The target is a VOC domain-containing protein from Myxococcota.

Target sequence: MRNAPGSRALFLNLPVADLEATKAFFGGLGFDFEPRFTDARAAAMILNEGAWVMLLKREFFKTFTPRSLCETSAAVEALIAFEVGSRAEVDALTETAVAQGGQEARPPMEHGSFMYSRSFFDLDGHQWEVLYTDHEGLAGEQGAGSEDRP

Starting binder: QPPPIETDDPISTYYAMIPGGLDAELDDETDILSFKAANGELLSVKLTPSQKRQWKRLRKFRESQ

Here is the predicted structure of the unmutated complex.
Amino acid sequence: MRNAPGSRALFLNLPVADLEATKAFFGGLGFDFEPRFTDARAAAMILNEGAWVMLLKREFFKTFTPRSLCETSAAVEALIAFEVGSRAEVDALTETAVAQGGQEARPPMEHGSFMYSRSFFDLDGHQWEVLYTDHEGLAGEQGAGSEDRP
Amino acid sequence: QPPPIETDDPISTYYAMIPGGLDAELDDETDILSFKAANGELLSVKLTPSQKRQWKRLRKFRESQ
């Protein structure tokens, strides 16, 4: 079971210019860090039981690759999406990110009638998406959905 | 000094192999990689033969930069 595709741990590594500022930025969004593996060069940010984001000072990140780092002021290499529990939380997290020095990356999006997302660039220009899937909204179309409009 | 605390969880193994690997020490006879966590704890992980080759290659690469 551990070697099944659904059980593989994910370690996403991102280079950051100012690790303490980045820790404060994501701490303000409610993310926790693993203290055993958070030091002056790297922070181990917890996404869930099987997924981490390793935030590394740029000079330390460079020691793991012969390639140049992406210049995120001009380019995007990845979109990093995570789910939250409500539309209000999507808005709160995105607005907090912008208030802390991030930048909203695109207009809010709805996918079908039941998915809501917003997107921001963090302090280092990495692009994040915050999304919510409204399972209750779909189930509620019969009883309350037509009444919610006024 | 006290013996390292054995670990086998994914984040400890990953940290030993990648972010912490330059500061870690490998015992080639036992395949035990010892490293210090940020909180000062001395930790260890037993490497598979594949992980040992990978760690050595990554260390050489990083030191050559």

All structures and binding outcomes here are computed predictions, not measurements.

Round 1 makes I11L/P19Y in the binder's first helix, where I11 packs on target F11, F37 and W52, and P19 on target F60. The predicted effect on binding is favorable. L11 adds target E34, A44 and M54, while Y19 hydrogen-bonds to target N13 and spreads over M54, L56, F60 and F64. Both probably cover this largely hydrophobic surface more fully. The pair is kept, and each later round builds on, and is compared with, the best design so far.

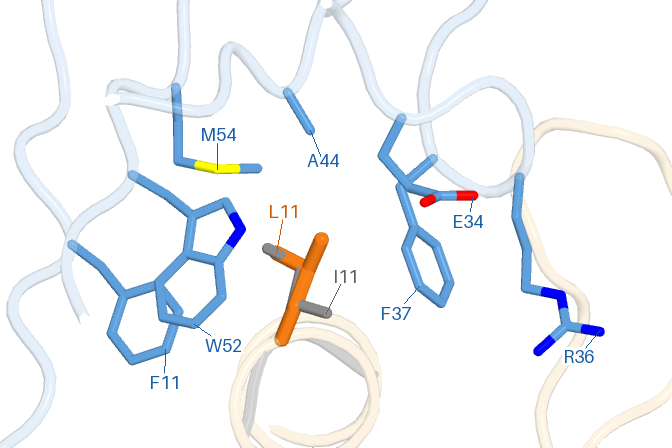
I11L beside target F11, F37, W52 and M54, with the old side chain gray, the new one orange and target residues blue. These views use one predicted model apiece and draw its polar contacts as dashes; the description keeps to bonds found in a majority of the models.

Round 2 tries Y19F/N39D. Y19 has the contacts just described, and binder loop residue N39 packs on target R36 and shares a backbone hydrogen bond with it. Predicted binding holds about level, and neither substitution is kept. F19 retains the packing without the bond to target N13, and D39 only grazes R36. The ring at 19 seems to matter more than its hydroxyl.

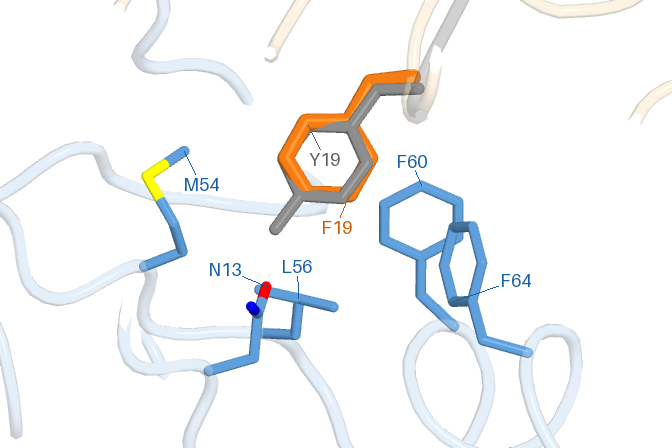
Y19F with target N13, M54, L56, F60 and F64.

Round 3 tests L43K/R62Y. L43, on the binder's third strand, lies against target R36 and F37, and R62, in its second helix, against target F64. On this prediction, the pair would make binding much weaker, and it is dropped. No reliable pose emerges, though lysine plausibly suits neither an aromatic neighbor nor a positive one.

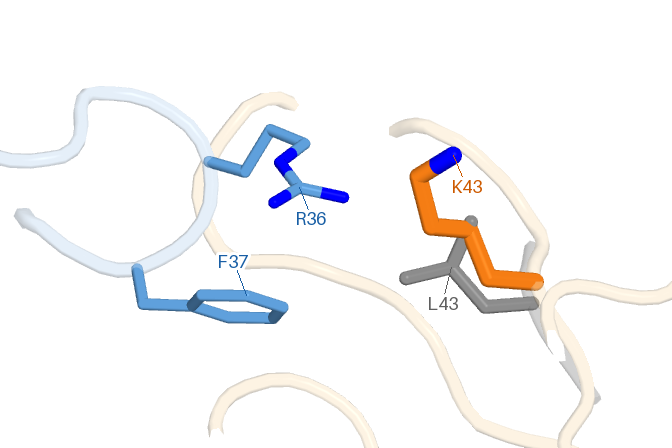
L43K with target R36 and F37.

Round 4 makes Y15L/A37I. Binder Y15, in the first helix, rests on target F37, and A37, on the second strand, touches target R36 and F37. The computed effect is strongly detrimental, so both are discarded. The model cannot place this binder with confidence; losing a ring or crowding a small site could be responsible.

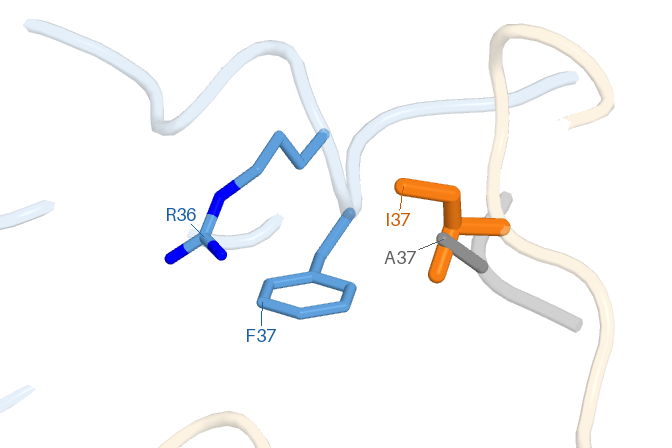
A37I with target R36 and F37.

Round 5 introduces I18M/R62Q, one in each helix, where both old residues pack on target F64. Predicted binding improves, and the pair is kept. M18 stays on F64, Q62 packs on and hydrogen-bonds to target T63, and binder L58 now reaches F64. Some contacts with target R36 are lost. A neutral polar side chain may suit T63, though neither substitution is tested alone.

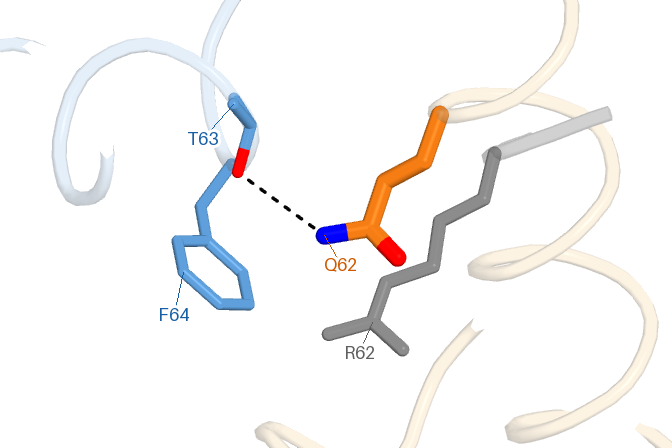
R62Q with target T63 and F64.

Round 6 tries D9E/S12A. Binder loop residue D9 has no steady contact, and S12, in the first helix, touches target F37. Binding is predicted to be stronger, and both carry forward. E9 forms a salt bridge with target R36, probably thanks to its longer reach. A12 stays against F37, and alanine generally favors a helix.

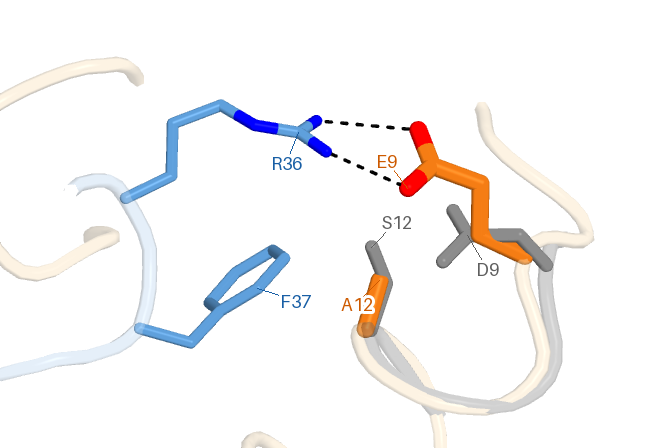
D9E/S12A with target R36 and F37.

Round 7 tests N39I/Q62M, replacing the binder residues that pack on target R36 and hydrogen-bond to target T63, respectively. The predicted effect is severely detrimental, and the pair is dropped. Both swap an amide for a nonpolar group, but without a trustworthy pose the cause is uncertain.

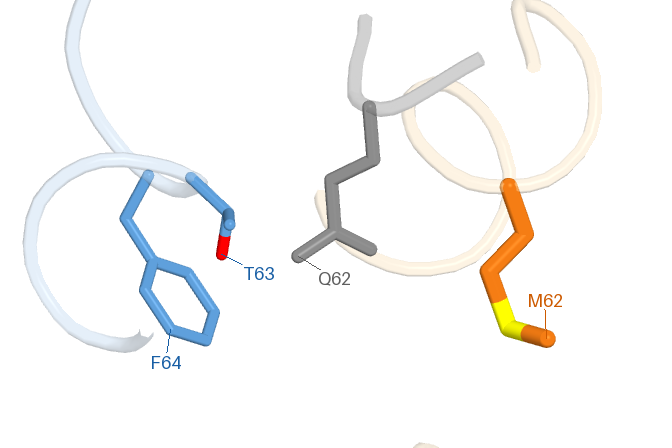
Q62M with target T63 and F64, the variant laid onto the earlier design's pose.

Round 8 makes E9M/N39H, at two binder positions touching target R36, E9 through its salt bridge. Modelled binding worsens sharply, so neither stays. M9 packs on target F37 instead, and H39 only brushes target P35 and T38. Losing both contacts with R36 is the likely cost, even though binder E41 now pairs with it.

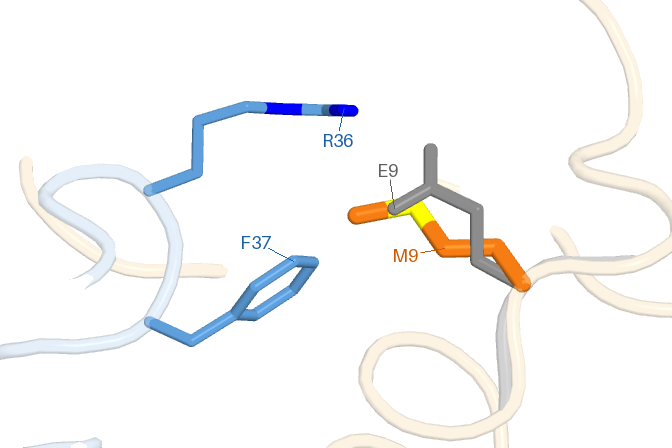
E9M with target R36 and F37.

Round 9 tries F35Y/F61M. Binder F35, on the second strand, touches target F37, while F61, in the second helix, spans target F64, T65 and P66. On this prediction, binding would be far weaker, and both are set aside. Y35 hardly meets F37, and M61 holds only F64, suggesting that this patch favors a broad ring.

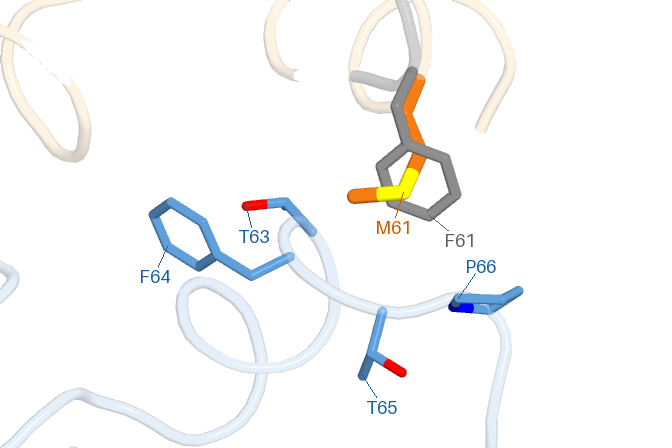
F61M with target F64, T65 and P66.

Round 10 changes that same phenylalanine in F61P/Q65N; the binder's terminal Q65 only skims target K62, T63 and T65. The predicted effect is detrimental, and the pair is not kept. Neither new residue makes steady contact, and binder L58 loses target F64 while Q62 loses its bond to target T63. Proline removes the aromatic ring and probably disturbs the helix.

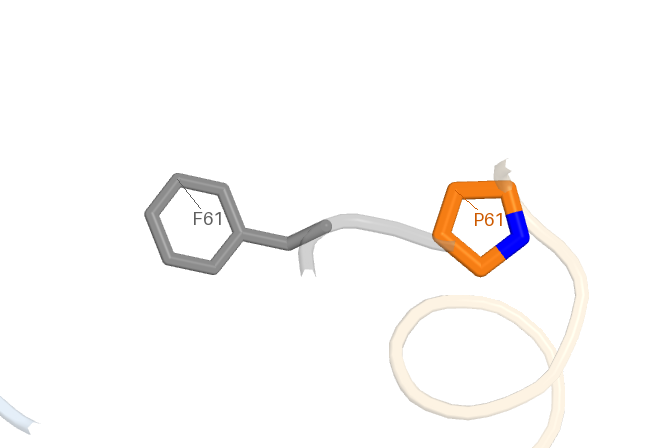
F61P, with the old binder laid onto the new pose and no target residue close enough to draw.

Round 11 tests N39Q/L43G, where binder N39 lies on target R36 and L43 on target F37. Predicted binding worsens greatly, and both are dropped. Neither replacement keeps a steady contact. Glycine likely leaves a gap beside F37 and may loosen the strand.

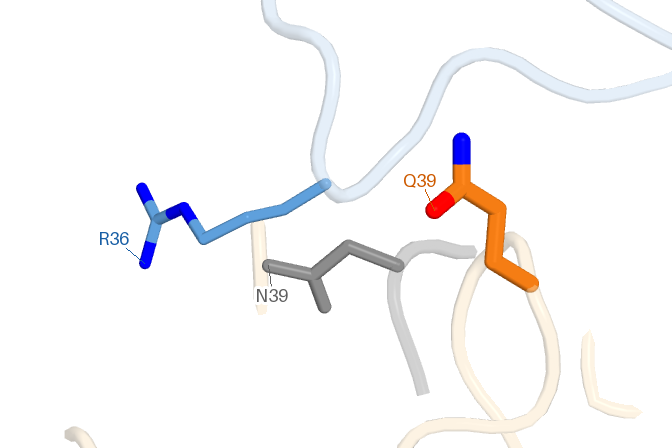
N39Q with target R36.

Round 12 makes A37M/L58A. Binder A37 touches target R36 and F37, and L58, in the second helix, touches target F64. Binding is expected to be much weaker, so the pair is discarded. M37 keeps its neighbors, but A58 loses F64, binder Y19 loses target A42, and N39 loses R36. Extra bulk at 37 may shift the binder while the smaller residue at 58 gives up packing.

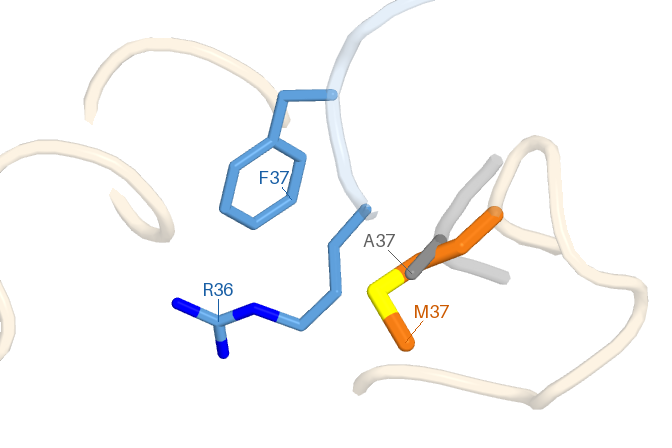
A37M with target R36 and F37.

Round 13 tries D23G/E63A, in a binder loop and the second helix, where neither residue now contacts the target steadily. The computed effect is favorable, and both are kept. The new residues make no steady contacts either, but binder G21 gains a backbone hydrogen bond to target R41, and Y15 packs on target D39. Any benefit seems indirect, perhaps from a more flexible loop.

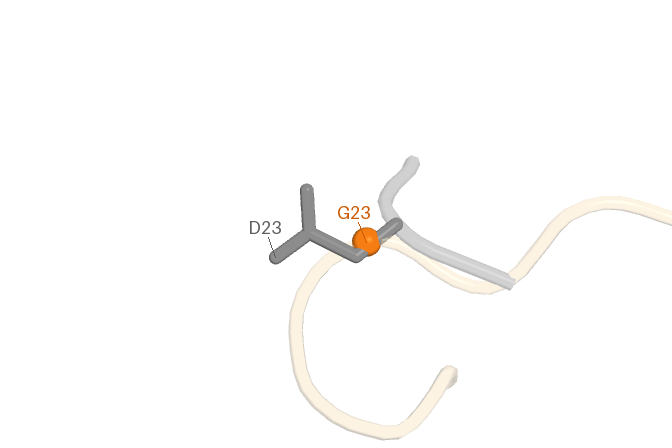
D23G, with no target residue close enough to draw.

Round 14 tests Y19R/Q62R. Binder Y19 hydrogen-bonds to target N13 and R41 and covers A42, M54, L56, F60 and F64, while Q62 bonds to target T63. Predicted binding falls steeply, and neither stays. R19 keeps N13 but loses R41, A42 and M54, and R62 leaves T63 for F64, with its charge near target R41. Poorer hydrophobic cover and repulsion probably both contribute.

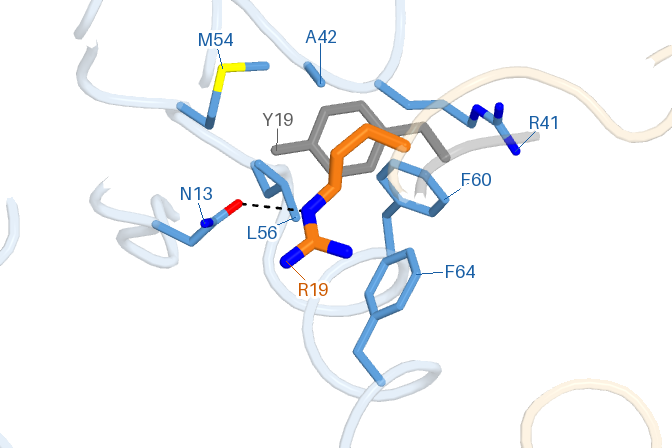
Y19R with target N13, R41, A42, M54, L56, F60 and F64.

Round 15 makes E9R/Y14L. Binder E9 pairs with target R36, and Y14, in the first helix, packs on target F11 and hydrogen-bonds to N13. On this prediction, binding would be far weaker, and the pair is dropped. R9 puts a like charge beside R36, and L14 packs on target F11 and M54 but cannot bond to N13 through its side chain. Either could explain the decline.

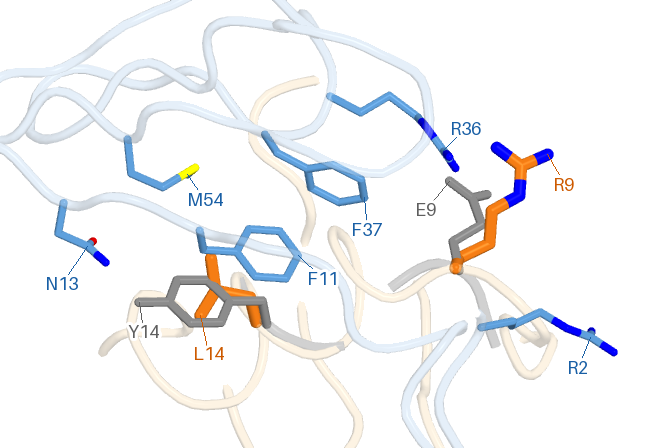
E9R/Y14L with target F11, N13, R36 and M54.

Round 16 tries G21P/E41Y. The backbone of binder loop residue G21 bonds to target R41, and E41, on the third strand, scarcely reaches target R36. The modelled effect is detrimental, so neither is retained. P21 loses the bond, and Y41 finds no steady partner. The loop may need glycine's conformational freedom.

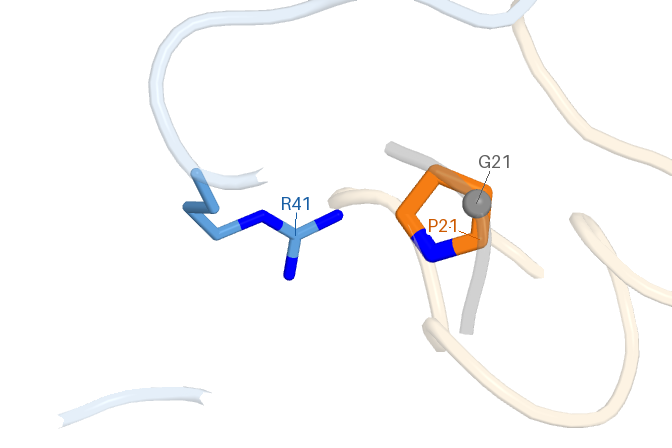
G21P with target R41.

Round 17 tests G21M/L43R, replacing the binder glycine bonded to target R41 and the leucine on target F37. Predicted binding worsens substantially, and both are discarded. M21 makes no steady contact, again consistent with a need for glycine. R43 still packs on F37 but sits near target R36, where it is probably repelled.

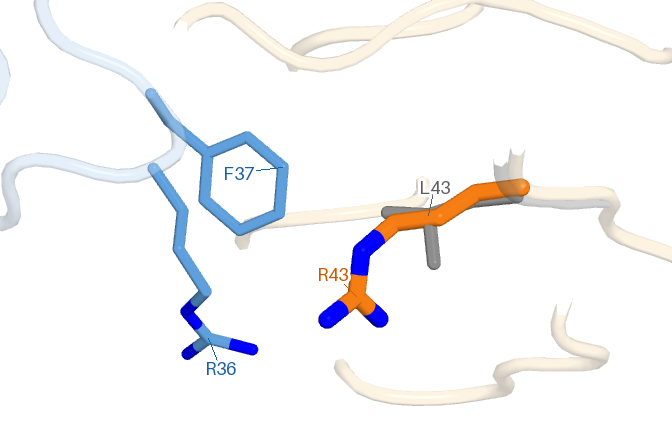
L43R with target R36 and F37.

Round 18 makes L11I/L43V. Binder L11 contacts target F11, E34, F37, A44, W52 and M54, and L43 rests on F37. Binding is predicted to be weaker, and the pair is not kept. I11 loses E34 and A44, and V43 has no steady contact. Side chains that branch next to the backbone seem to reach less far here than leucine.

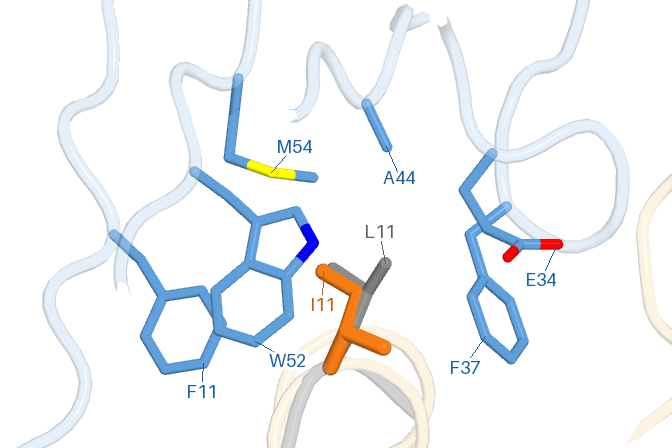
L11I with target F11, E34, F37, A44, W52 and M54.

The best design overall comes from round 13 and carries D9E/I11L/S12A/I18M/P19Y/D23G/R62Q/E63A. It is predicted to bind far better than the starting binder, with a confidently modelled interface.

Final binder: QPPPIETDEPLATYYAMMYGGLGAELDDETDILSFKAANGELLSVKLTPSQKRQWKRLRKFQASQ

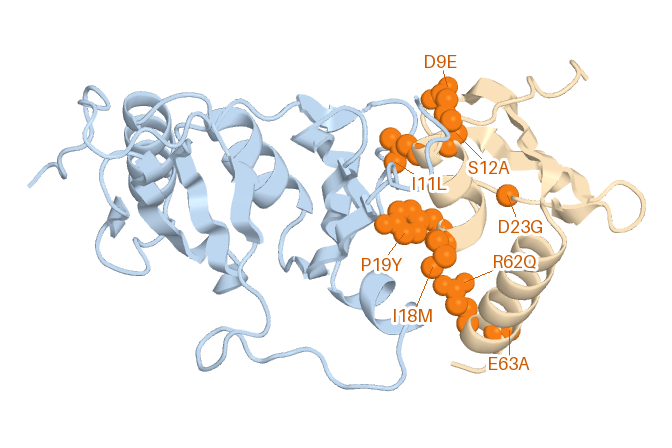
The final complex, with the target pale blue, the binder pale orange and side chains that differ from the start as orange spheres.

The predictions favor a binder whose first helix covers the target's hydrophobic surface, with leucine at 11 against target F11, F37, W52 and M54, and an aromatic ring at 19 over target M54, L56, F60 and F64. Binder Y14 and Y15 add packing and hydrogen bonds to target N13 and D39, respectively. Around target R36 and F37, the favored binder residues are glutamate at 9, alanine at 12 and 37, asparagine (or possibly aspartate) at 39, and leucine at 43. The binder's second helix meets target T63 to P66 through L58, F61 and a neutral, polar Q62, while glycine at 21 lets the backbone reach target R41.

The predictions disfavor positive charge near target R36 or R41, extra bulk at binder positions 21, 37 and 39, and smaller side chains at 43, 58 and 61. Because the substitutions all come in pairs, these preferences for individual positions remain inferences.